# Supplementary Note: Mutational Analysis of a Minibinder Against an AraC Family Ligand Binding Domain

The target was the AraC family ligand binding domain-containing protein from the *Brucella/Ochrobactrum* group.

Target sequence: MTDNARSINGPRDVMRLKRDDATGLEAVAARFHSHAYDMHFHDEWLVGVTHAGVQDFFCRGKRRQSTPGRVILIEPGERHDGQAIEADGFTYNMLYMPQSLIRDAMGGNDAHIGFRETLADDGQLFHAVARACEAIFLEAPRLMIEDCRDQVTNHLARHLARHLGRT

Starting binder, the first parent sequence: METREERIEEARKILEKLKKDPKFKELLEKLKENKSMGAIEEIARILQAKAPSSTIFEFQIKGQKITFVIENQEVIAAELKEV

Co-folded model of the target and the binder:
Amino acid sequence: MTDNARSINGPRDVMRLKRDDATGLEAVAARFHSHAYDMHFHDEWLVGVTHAGVQDFFCRGKRRQSTPGRVILIEPGERHDGQAIEADGFTYNMLYMPQSLIRDAMGGNDAHIGFRETLADDGQLFHAVARACEAIFLEAPRLMIEDCRDQVTNHLARHLARHLGRT
Amino acid sequence: METREERIEEARKILEKLKKDPKFKELLEKLKENKSMGAIEEIARILQAKAPSSTIFEFQIKGQKITFVIENQEVIAAELKEV
């Protein structure tokens, strides 16, 4: 924990990425100073949490700023970018969640499901994501990581709605 | 276990195979032109999925070195400044 915080809060750009094979989750812990993300998308559901600095991003036609304590929500196929707007950059976790995981959590019916918003003030979801990432990096026991996964999906459910951003 | 030199040579062989994938090749070109958070992230995800544990990939970008270290299914990508 101390080592993880030190490595991502140093003066250099750094990214840590670890996949948990049992759950299919991928955790990211990173710090970036420079304006570097081009517009892109992923096949997974992305849930990000900002620990320090300001993460400026464009999604759904608007630029938004995630400040410490906020949650970024990007659905599969949704184009977005990302950049630092402060000299010290930003520090974040990102959790990549496979589509099958969200489909299973929704009882097998994920047709036309997407996030209602791309940026949220949700402390319970924030902490659930941070804990899931930490558990993955620390190689916590399988059942603990599975519990973290379930906590994330439980708190994520209130941000899901039908007929939002499928592309 | 493998020596450091063997790990470096194995990483080169893996990289040559990965360069045959047009998507990966495009990511490397983006990285060579300038540091891109997106390119670093996508490369890290590919390396996590396809590279053996205990490998080290190094990429040289004008005056900077970026390393990707794979250990226990974790990838650490870090910028190293060169004199």
């Amino acid at each position: 924990m101390t080592d993880n915080a030190r490595s991502i809060n140093g003066p250099r750009d750094v990214m840590r990425l670890k996949r948990d094979d049992a759950t299919g989750l991928e955790a990211v812990a990173a710090r970036f100073h420079s304006h570097a993300y081009d517009m892109h998308f992923h096949d997974e559901w992305l849930v990000g949490v900002t620990h320090a600095g300001v993460q400026d991003f464009f999604c759904r036609g608007k630029r938004r700023q995630s400040t410490p304590g906020r949650v970024i929500l990007i659905e599969p196929g949704e184009r977005h970018d990302g950049q630092a707007i402060e000299a010290d950059g930003f520090t974040y976790n990102m959790l990549y969640m496979p589509q099958s995981l969200i489909r299973d959590a929704m009882g097998g019916n994920d047709a036309h499901i997407g996030f209602r918003e791309t940026l949220a003030d949700d402390g319970q979801l924030f902490h659930a994501v941070a804990r899931a990432c930490e558990a993955i990096f620390l190689e916590a026991p399988r059942l603990m990581i599975e519990d973290c996964r379930d906590q994330v999906t439980n708190h994520l459910a209130r941000h899901l709605a039908r007929h939002l951003g499928r592309t | 276990m493998e020596t450091r030199e063997e790990r470096i040579e194995e990483a080169r062989k893996i990289l040559e195979k990965l360069k045959k994938d047009p998507k990966f090749k495009e990511l490397l070109e983006k990285l060579k032109e300038n540091k891109s958070m997106g390119a670093i992230e996508e490369i890290a995800r590919i390396l996590q999925a396809k590279a053996p544990s205990s490998t080290i990939f190094e990429f040289q970008i004008k005056g900077q070195k970026i390393t990707f270290v794979i250990e226990n299914q974790e990838v650490i990508a870090a910028e190293l400044k060169e004199v």

All structures and all changes in binding described here were computed by a structure prediction model; none was measured.

## Helix 3 and the loop before it

The first mutant carried K35R and A44P. Binder Lys35, in the loop before helix 3, had no lasting contact with the target, and binder Ala44, in helix 3, only brushed target Leu17. It seems that K35R and A44P, placed together in the parent sequence, were strongly unfavorable to predicted binding, and neither was kept. The model found no reliable placement for this mutant, so its contacts could not be read. Proline fits poorly within a helix, which may have contributed, but the two mutations were not separated.

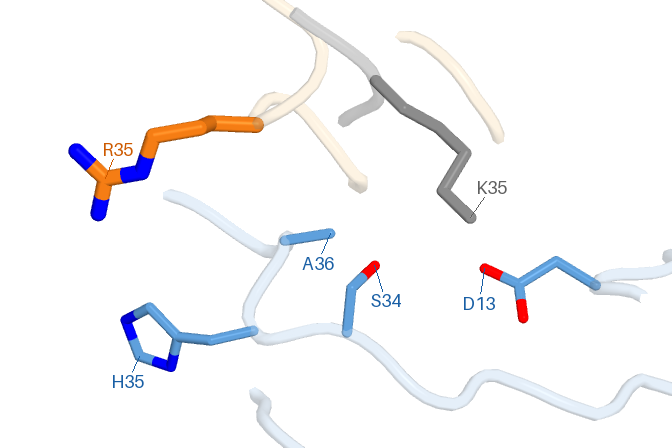
Close-up of K35R laid onto the earlier design's pose, with the old side chain in gray, the new one in orange and target residues including Asp13, His35 and Ala36 in blue. The close-ups each come from a single predicted structure, whose polar contacts are dashed; the text counts only contacts that most of the models share.

The next mutant carried E41L. Binder Glu41, in helix 3, packed against target Met15, Tyr37 and Tyr96 and hydrogen-bonded to Tyr96. In the E41L variant, the predicted interaction with the target was about as strong as before, and the parent sequence was retained. Leu41 kept all three packing contacts and added target Val28, but the hydrogen bond to Tyr96 was gone. Elsewhere, binder Glu74 lost its packing on target Phe137, while binder Val75 and Ala77 packed more closely on Leu17 and Met15. The added nonpolar contact probably offset the lost hydrogen bond.

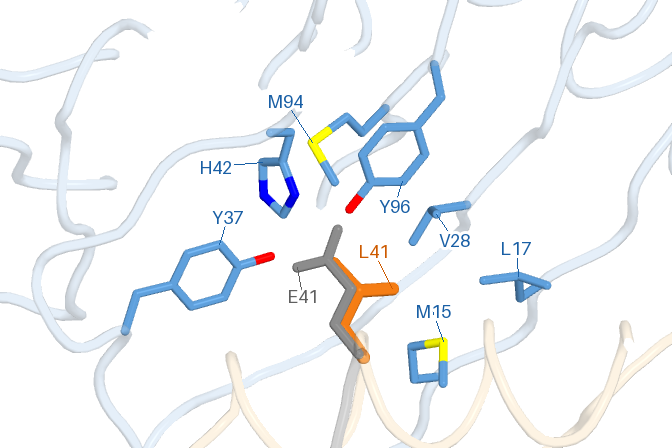
Close-up of E41L with target residues including Met15, Val28, Tyr37 and Tyr96.

M37N and G38S were then introduced together. Binder Met37, in helix 3, packed on target Phe32, Ala36 and Tyr37; its neighbor Gly38 made only slight contact with Tyr37. The sequence containing M37N and G38S was predicted to bind the target with nearly unchanged tightness, and the parent sequence stayed as it was. Asn37 still packed on Phe32 and Tyr37 and exchanged Ala36 for target His35, while Ser38 reached target His40. The largely preserved packing was consistent with the small net effect, although the contribution of each mutation remained unknown.

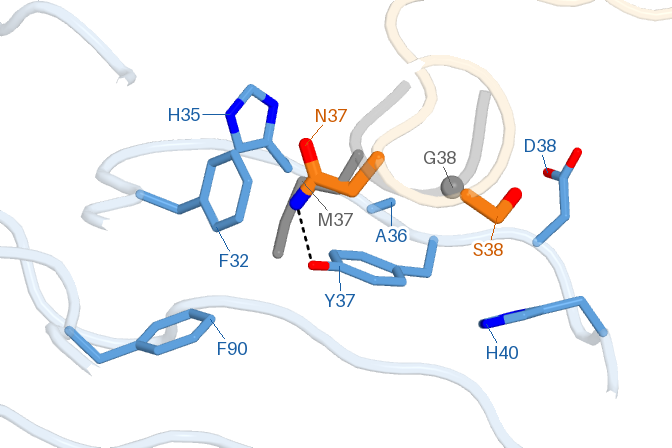
Close-up of M37N and G38S with target residues including Phe32, His35, Tyr37 and His40.

The following mutant combined I40T in helix 3 with A78G in strand 3. Binder Ile40 lightly touched target Met15, and binder Ala78 lightly touched target Asp13 and Val14. When I40T and A78G were introduced into the parent sequence, predicted binding to the target was weakened, and both were discarded. Thr40 had no lasting contact, whereas Gly78 touched the same residues as before. Binder Arg45 also lost its salt bridge with target Glu44, and binder Gln48 its packing on Leu17, although Val75 gained contact with Leu17. Glycine is more flexible than alanine and may have loosened the strand, but the pair was not resolved into separate effects.

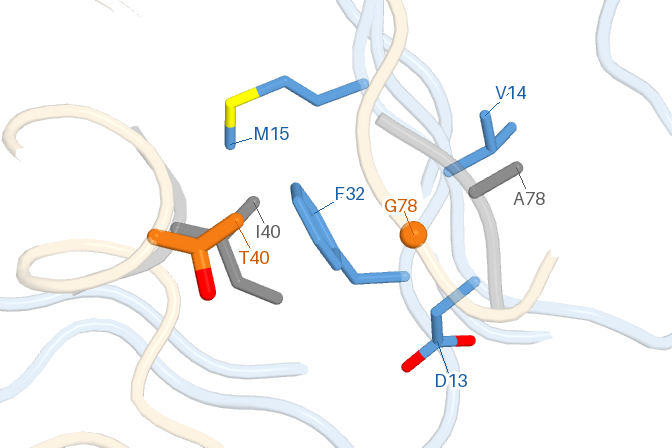
Close-up of A78G and I40T with target residues Asp13, Val14, Met15 and Phe32.

## Strand 3 and the loop leading into it

Q73H altered the loop just before strand 3, where binder Gln73 hydrogen-bonded to target Asp21. The complex formed by the target and the binder bearing Q73H was predicted to be far looser than with the parent sequence, which was therefore kept. No dependable arrangement of the two chains emerged, so it could not be determined what His73 did at the interface. The available contacts did not explain the size of the loss.

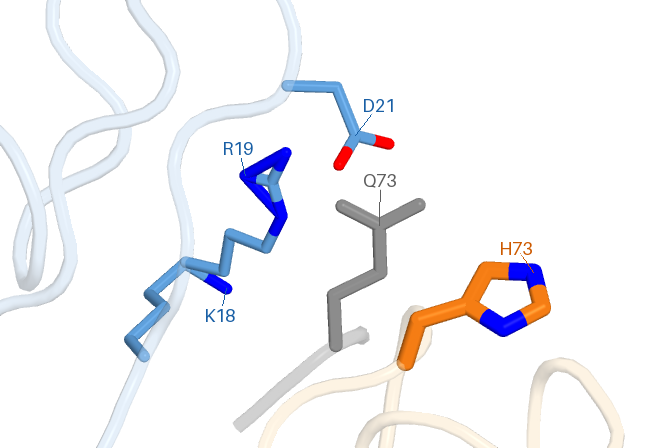
Close-up of Q73H laid onto the earlier design's pose, with target residues Lys18, Arg19 and Asp21.

E79V lay near the end of strand 3. The backbone of binder Glu79 paired with that of target Asp13, but its negatively charged side chain sat close to the like-charged Asp13. With E79V, the binder was predicted to bind the target more tightly, and the mutant became the new parent sequence. Val79 paired through its backbone with target Arg12 and Asp13 and packed on Asp13 and His35. Binder Asn34 and Ser36 gained backbone pairing with target Ala36, and Lys35 packed on Asp38; the Arg45 salt bridge with Glu44 and the Gln48 contact with Leu17 were lost. Relief of the charge repulsion was a likely reason for the gain.

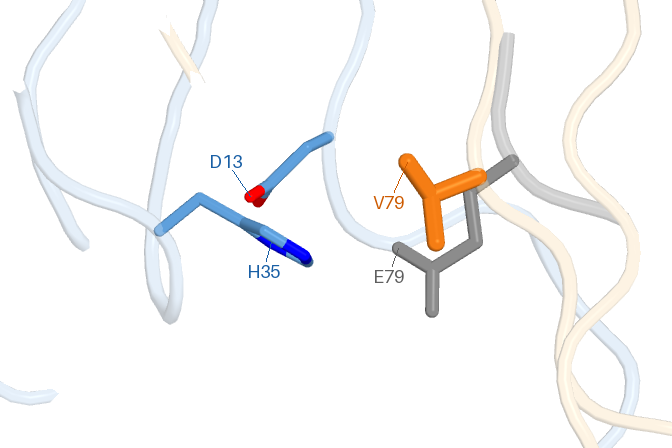
Close-up of E79V with target residues Asp13 and His35.

A77E changed the middle of the same strand, where the backbone of binder Ala77 paired with that of target Met15. It seems that A77E, when placed in the parent sequence, was strongly unfavorable to predicted binding, and it was not carried forward. The model gave no trustworthy pose from which new contacts could be described. A large, charged side chain may have been hard to accommodate where a small one had been.

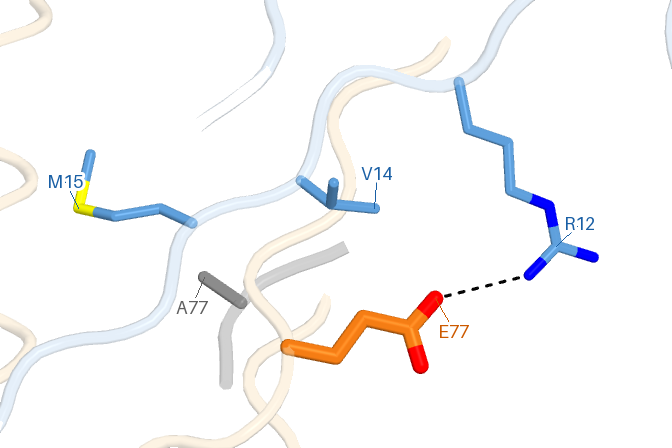
Close-up of A77E with target residues Arg12, Val14 and Met15.

## The loop before helix 3, strand 3 and helix 1

S36D was placed in the loop before helix 3, where the backbone of binder Ser36 paired with that of target Ala36. In the S36D variant, the predicted interaction with the target was essentially preserved, and the parent sequence did not change. The side chain of Asp36 hydrogen-bonded to the backbone of target Asp38 and packed on that residue, but also brought two negative charges together. Binder Glu41 and Glu42 gained hydrogen bonds to target Tyr92 and His42, whereas binder Asn34 lost its pairing with Ala36 and Lys35 its packing on Asp38. The new hydrogen bonds may have been offset by the like charges and lost contacts.

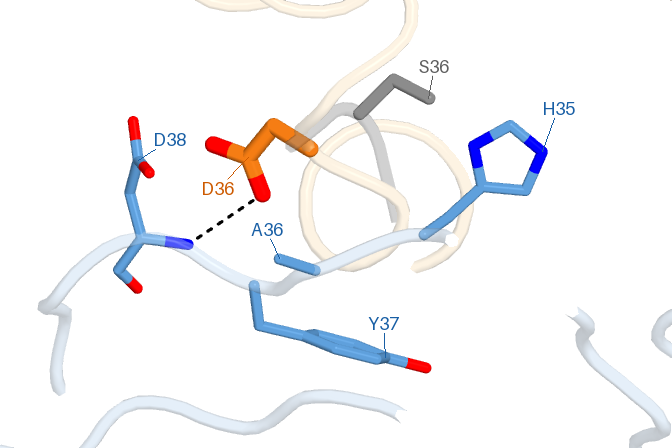
Close-up of S36D with target residues His35, Ala36, Tyr37 and Asp38.

A double mutant joined S36D with A77E. In the parent sequence, binder Ser36 and Ala77 paired through their backbones with target Ala36 and Met15, respectively. The sequence containing S36D and A77E was predicted to bind the target much more loosely, and neither mutation was adopted. Its placement on the target was too uncertain for contacts to be assigned. Because S36D alone had changed little and A77E alone had been severely damaging in this same parent sequence, the loss most likely came from A77E.

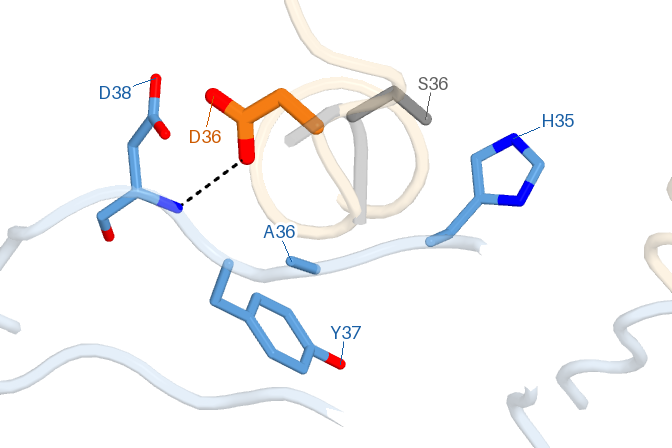
Close-up of S36D with target residues His35, Ala36, Tyr37 and Asp38.

E10K and A44L came next as a pair. Binder Glu10, in helix 1, had no lasting contact with the target, and binder Ala44, in helix 3, only grazed target Leu17. When E10K and A44L were introduced into the parent sequence, predicted binding to the target was greatly weakened, and the parent sequence was left intact. No reliable pose was available. Leucine is bulkier than alanine and might have crowded this part of the helix, but the effect of E10K was not isolated.

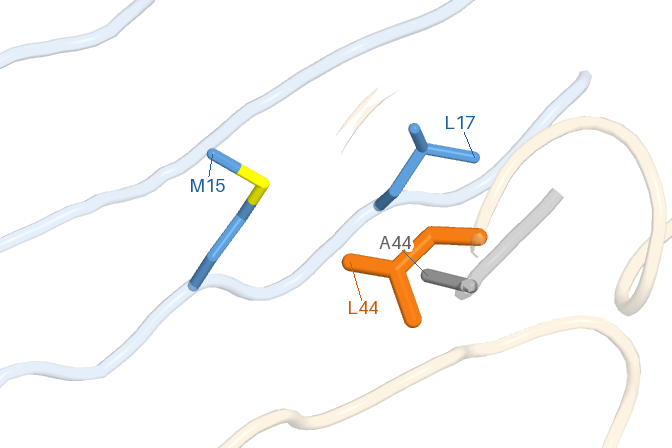
Close-up of A44L with target residues Met15 and Leu17.

## The ends of strands 2 and 3 and the neighboring loops

V79R and V83T affected the end of strand 3 and the loop after it. Binder Val79 paired through its backbone with target Arg12 and Asp13 and packed on Asp13 and His35; binder Val83 made no lasting contact. The complex formed by the target and the binder bearing V79R and V83T was predicted to be about as tight as with the parent sequence, which was retained. Arg79 kept the backbone pairing with Asp13 and the packing on His35 but lost the pairing with Arg12, while Thr83 packed on target Asn9. Unlike glutamate, arginine would not repel Asp13, which may help explain why the change was tolerated.

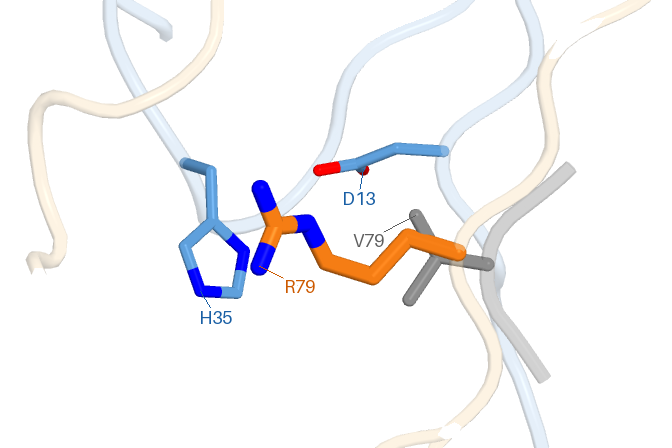
Close-up of V79R with target residues Asp13 and His35.

Another mutant paired K35R with Q64I. Binder Lys35, in the loop before helix 3, now packed on target Asp38, and binder Gln64, in strand 2, lightly touched target His35. With K35R and Q64I, the binder was predicted to bind the target far less tightly, and the parent sequence was unchanged. The pose was too unreliable to show what either new side chain did. The Lys-to-Arg change preserved the positive charge, so charge alone offered no explanation, and the two mutations could not be told apart.

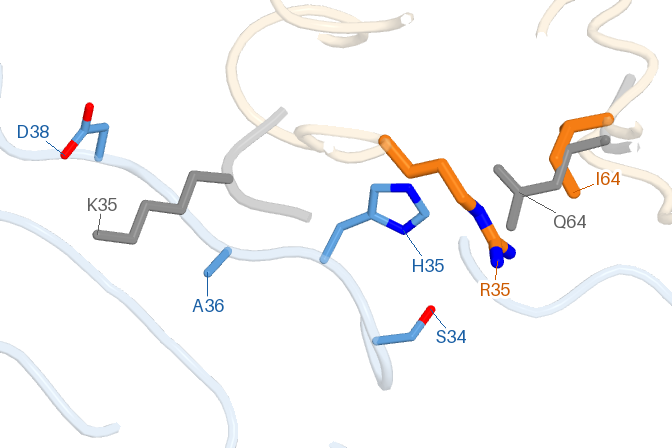
Close-up of K35R and Q64I laid onto the earlier design's pose, with target residues Ser34, His35, Ala36 and Asp38.

## Helix 3 and the flanks of strand 3

Q48L lay in helix 3 and L80F just after strand 3. Binder Gln48 had no lasting contact in the parent sequence, while binder Leu80 packed on target Pro11. It seems that Q48L and L80F, placed together in the parent sequence, were favorable to predicted binding, and both were carried forward. Leu48 packed on target Leu17, and Phe80 covered both Gly10 and Pro11. Binder Met37 and Glu41 gained packing on target Phe90 and Tyr96, and Arg45 regained its salt bridge with Glu44, although Asn34 and Lys35 lost contacts with Ala36 and Asp38. The extra nonpolar contact was a plausible source of the gain, but it could not be divided between the two mutations.

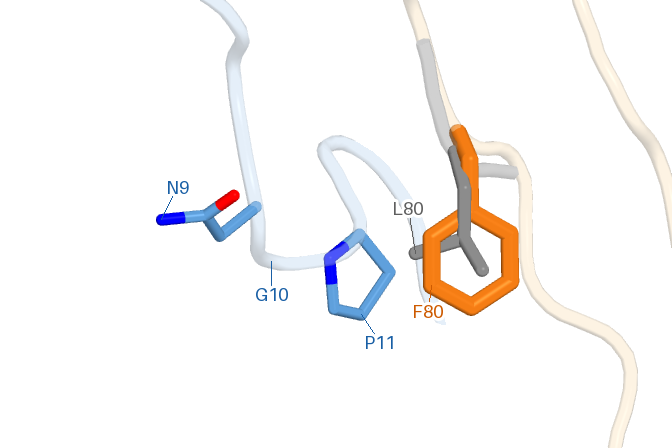
Close-up of L80F with target residues Asn9, Gly10 and Pro11.

N72V and E74Q changed the approach to strand 3 and its beginning. The backbone of binder Asn72 hydrogen-bonded to target Lys18, while binder Glu74 formed a salt bridge with target Arg16 and packed on Lys18 and Phe137. In the variant with N72V and E74Q, the predicted interaction with the target was greatly weakened, and the parent sequence was kept. Val72 retained only slight contact with Lys18. Gln74 hydrogen-bonded to and packed on Arg16, but its contacts with Lys18 and Phe137 disappeared. Neutral glutamine cannot form a salt bridge with Arg16, a likely contributor to the loss, although N72V may also have mattered.

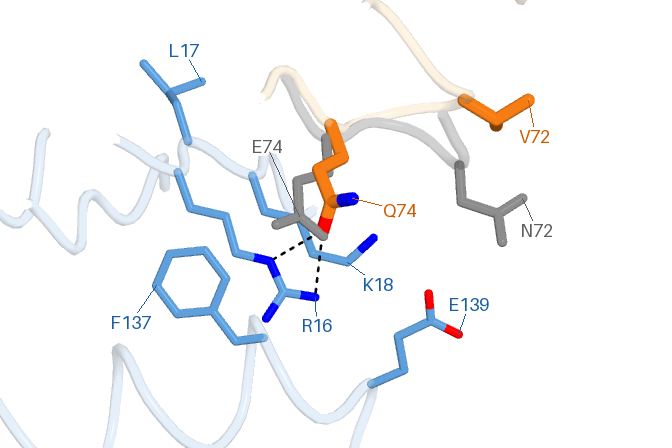
Close-up of E74Q and N72V with target residues including Arg16, Lys18 and Phe137.

R45K in helix 3 was combined with A77G in strand 3. Binder Arg45 packed on target Leu17 and Tyr96 and formed salt bridges with Glu26 and Glu44; the backbone of binder Ala77 paired with that of Met15. The sequence containing R45K and A77G was predicted to bind the target more loosely, and neither mutation was retained. Lys45 kept both salt bridges and the contact with Leu17 but no longer packed on Tyr96. Gly77 preserved the pairing with Met15, and binder Ile76 gained contact with Arg16. The missing Tyr96 contact may have contributed, though A77G could not be excluded as a cause.

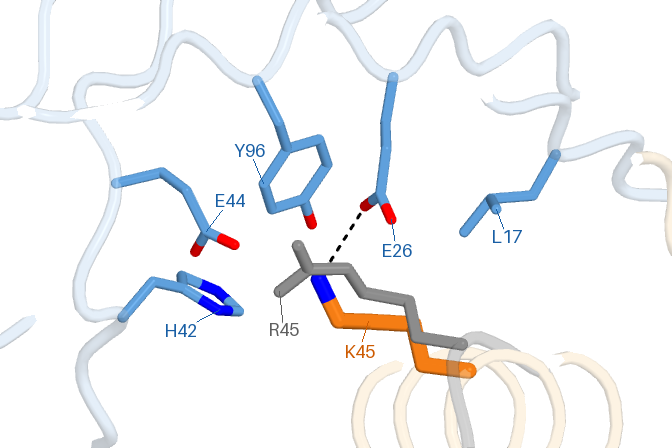
Close-up of R45K with target residues including Leu17, Glu26, Glu44 and Tyr96.

## The helix 3 entrance and its strand 3 neighbors

K35I and G38E were introduced together at the start of helix 3. Binder Lys35 lightly touched target Ala36 and Tyr37, and binder Gly38 lightly touched His40. When K35I and G38E were introduced into the parent sequence, predicted binding to the target was improved, and the double mutant became the new parent sequence. Ile35 packed on target His35 and hydrogen-bonded to it through its backbone. Glu38 packed on Tyr37, Asp38 and His40, and its side chain hydrogen-bonded to the backbone of Asp38 despite the nearby like charge. Binder Met37 gained packing on Asp13 and Glu41 a hydrogen bond to Tyr37, while the Arg45 salt bridge with Glu44 was lost. The new contacts probably outweighed the losses, but the two mutations were not separated.

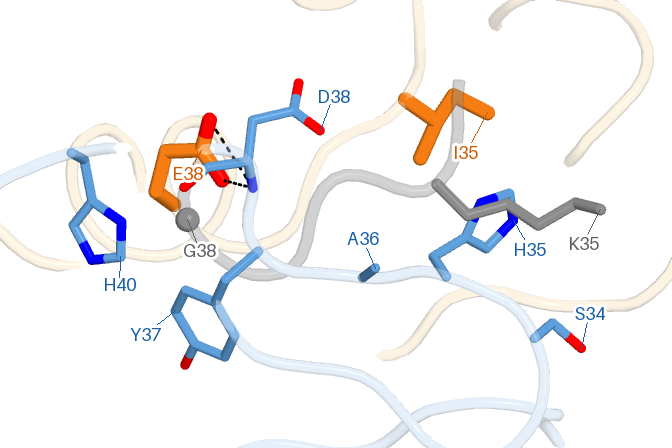
Close-up of G38E and K35I with target residues including His35, Tyr37, Asp38 and His40.

A77E was then placed in this parent sequence, in which the backbone of binder Ala77 still paired with that of target Met15. The complex formed by the target and the binder bearing A77E was predicted to be far looser than with the parent sequence, and the mutation was rejected. Here a pose could be examined: Glu77 packed on target Val14 and Arg16, while the backbone pairing with Met15 passed to binder Ala78. Binder Met37 lost its contact with Asp13, and binder Asn72 its backbone hydrogen bond to Lys18. The larger, charged side chain had probably disturbed the strand pairing.

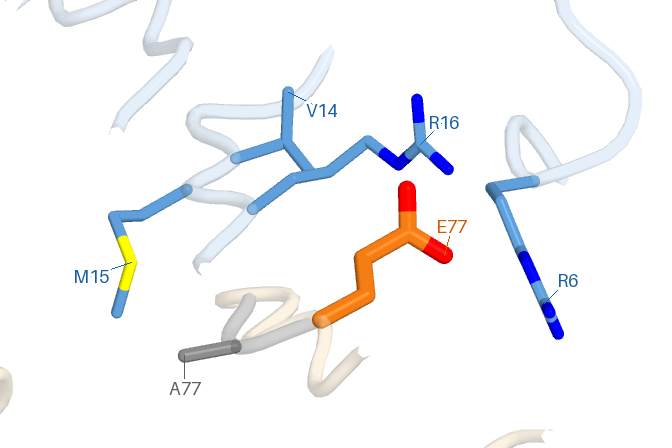
Close-up of A77E with target residues Arg6, Val14, Met15 and Arg16.

The last mutant carried M37E and F80M. Binder Met37 packed on target Asp13, Phe32, His35, Ala36 and Tyr37 and paired through its backbone with Ala36; binder Phe80 packed on Gly10 and Pro11. With M37E and F80M, the binder was predicted to bind the target far less tightly, and the parent sequence stood. The binder shifted on the target, leaving Glu37 in contact with Phe32 alone and Met80 with Pro11 alone. Binder Ile35 lost its packing on His35, and Glu41 its hydrogen bond to Tyr37. A charged side chain was probably poorly suited to the nonpolar surface of Phe32, although F80M may have added to the loss.

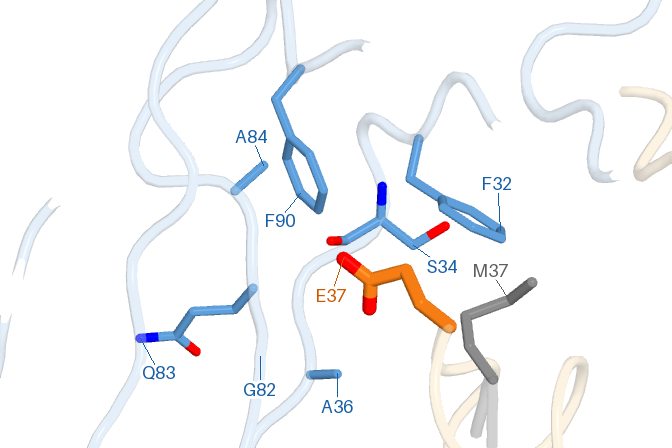
Close-up of M37E with target residues including Phe32, Ala36 and Phe90.

The best design overall was the mutant that introduced K35I and G38E, which also carried E79V, Q48L and L80F. Its predicted binding was far better than that of the starting binder.

Final binder sequence: METREERIEEARKILEKLKKDPKFKELLEKLKENISMEAIEEIARILLAKAPSSTIFEFQIKGQKITFVIENQEVIAAVFKEV

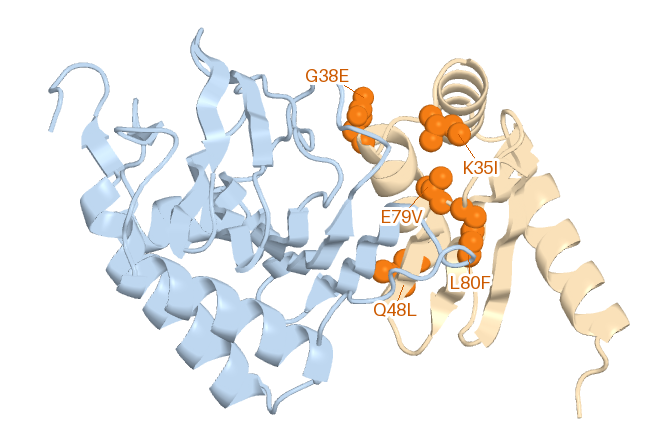
The whole final complex, with the target in pale blue, the binder in pale orange and the side chains that differ from the start as orange spheres.

## What this target wants from a binder

The predictions favored a binder whose strand 3 paired with target residues 12 to 17 while helix 3 packed alongside. Within that strand, position 77 needed a small side chain: glutamate was severely damaging each time it appeared, and glycine offered no demonstrated benefit. Position 79 favored valine over glutamate beside target Asp13; arginine was tolerated alongside V83T, so avoiding negative charge mattered more clearly than being nonpolar. At position 74, a negative charge suited target Arg16, although its replacement was tested only together with N72V. Gln73 was best left in place.

On helix 3, position 45 favored arginine, which reached acidic Glu26 and nonpolar Leu17, though lysine was tried only with A77G. Methionine served well at position 37; asparagine was tolerated with G38S in the starting binder, whereas glutamate accompanied a large loss with F80M. Position 41 accepted either glutamate or leucine with little change.

Nonpolar side chains at positions 48 and 80 were favored as a pair, against Leu17 and the Gly10–Pro11 stretch. Isoleucine at 35 and glutamate at 38 were likewise supported only together. Arginine at 35 and proline or leucine at 44 are best avoided, with the caution that each was seen only alongside another mutation. Overall, the predictions favored preserving the strand pairing, matching charge at Arg16 and Glu26, and adding nonpolar contact at the edges, while avoiding bulk at position 77 and negative charge beside Asp13.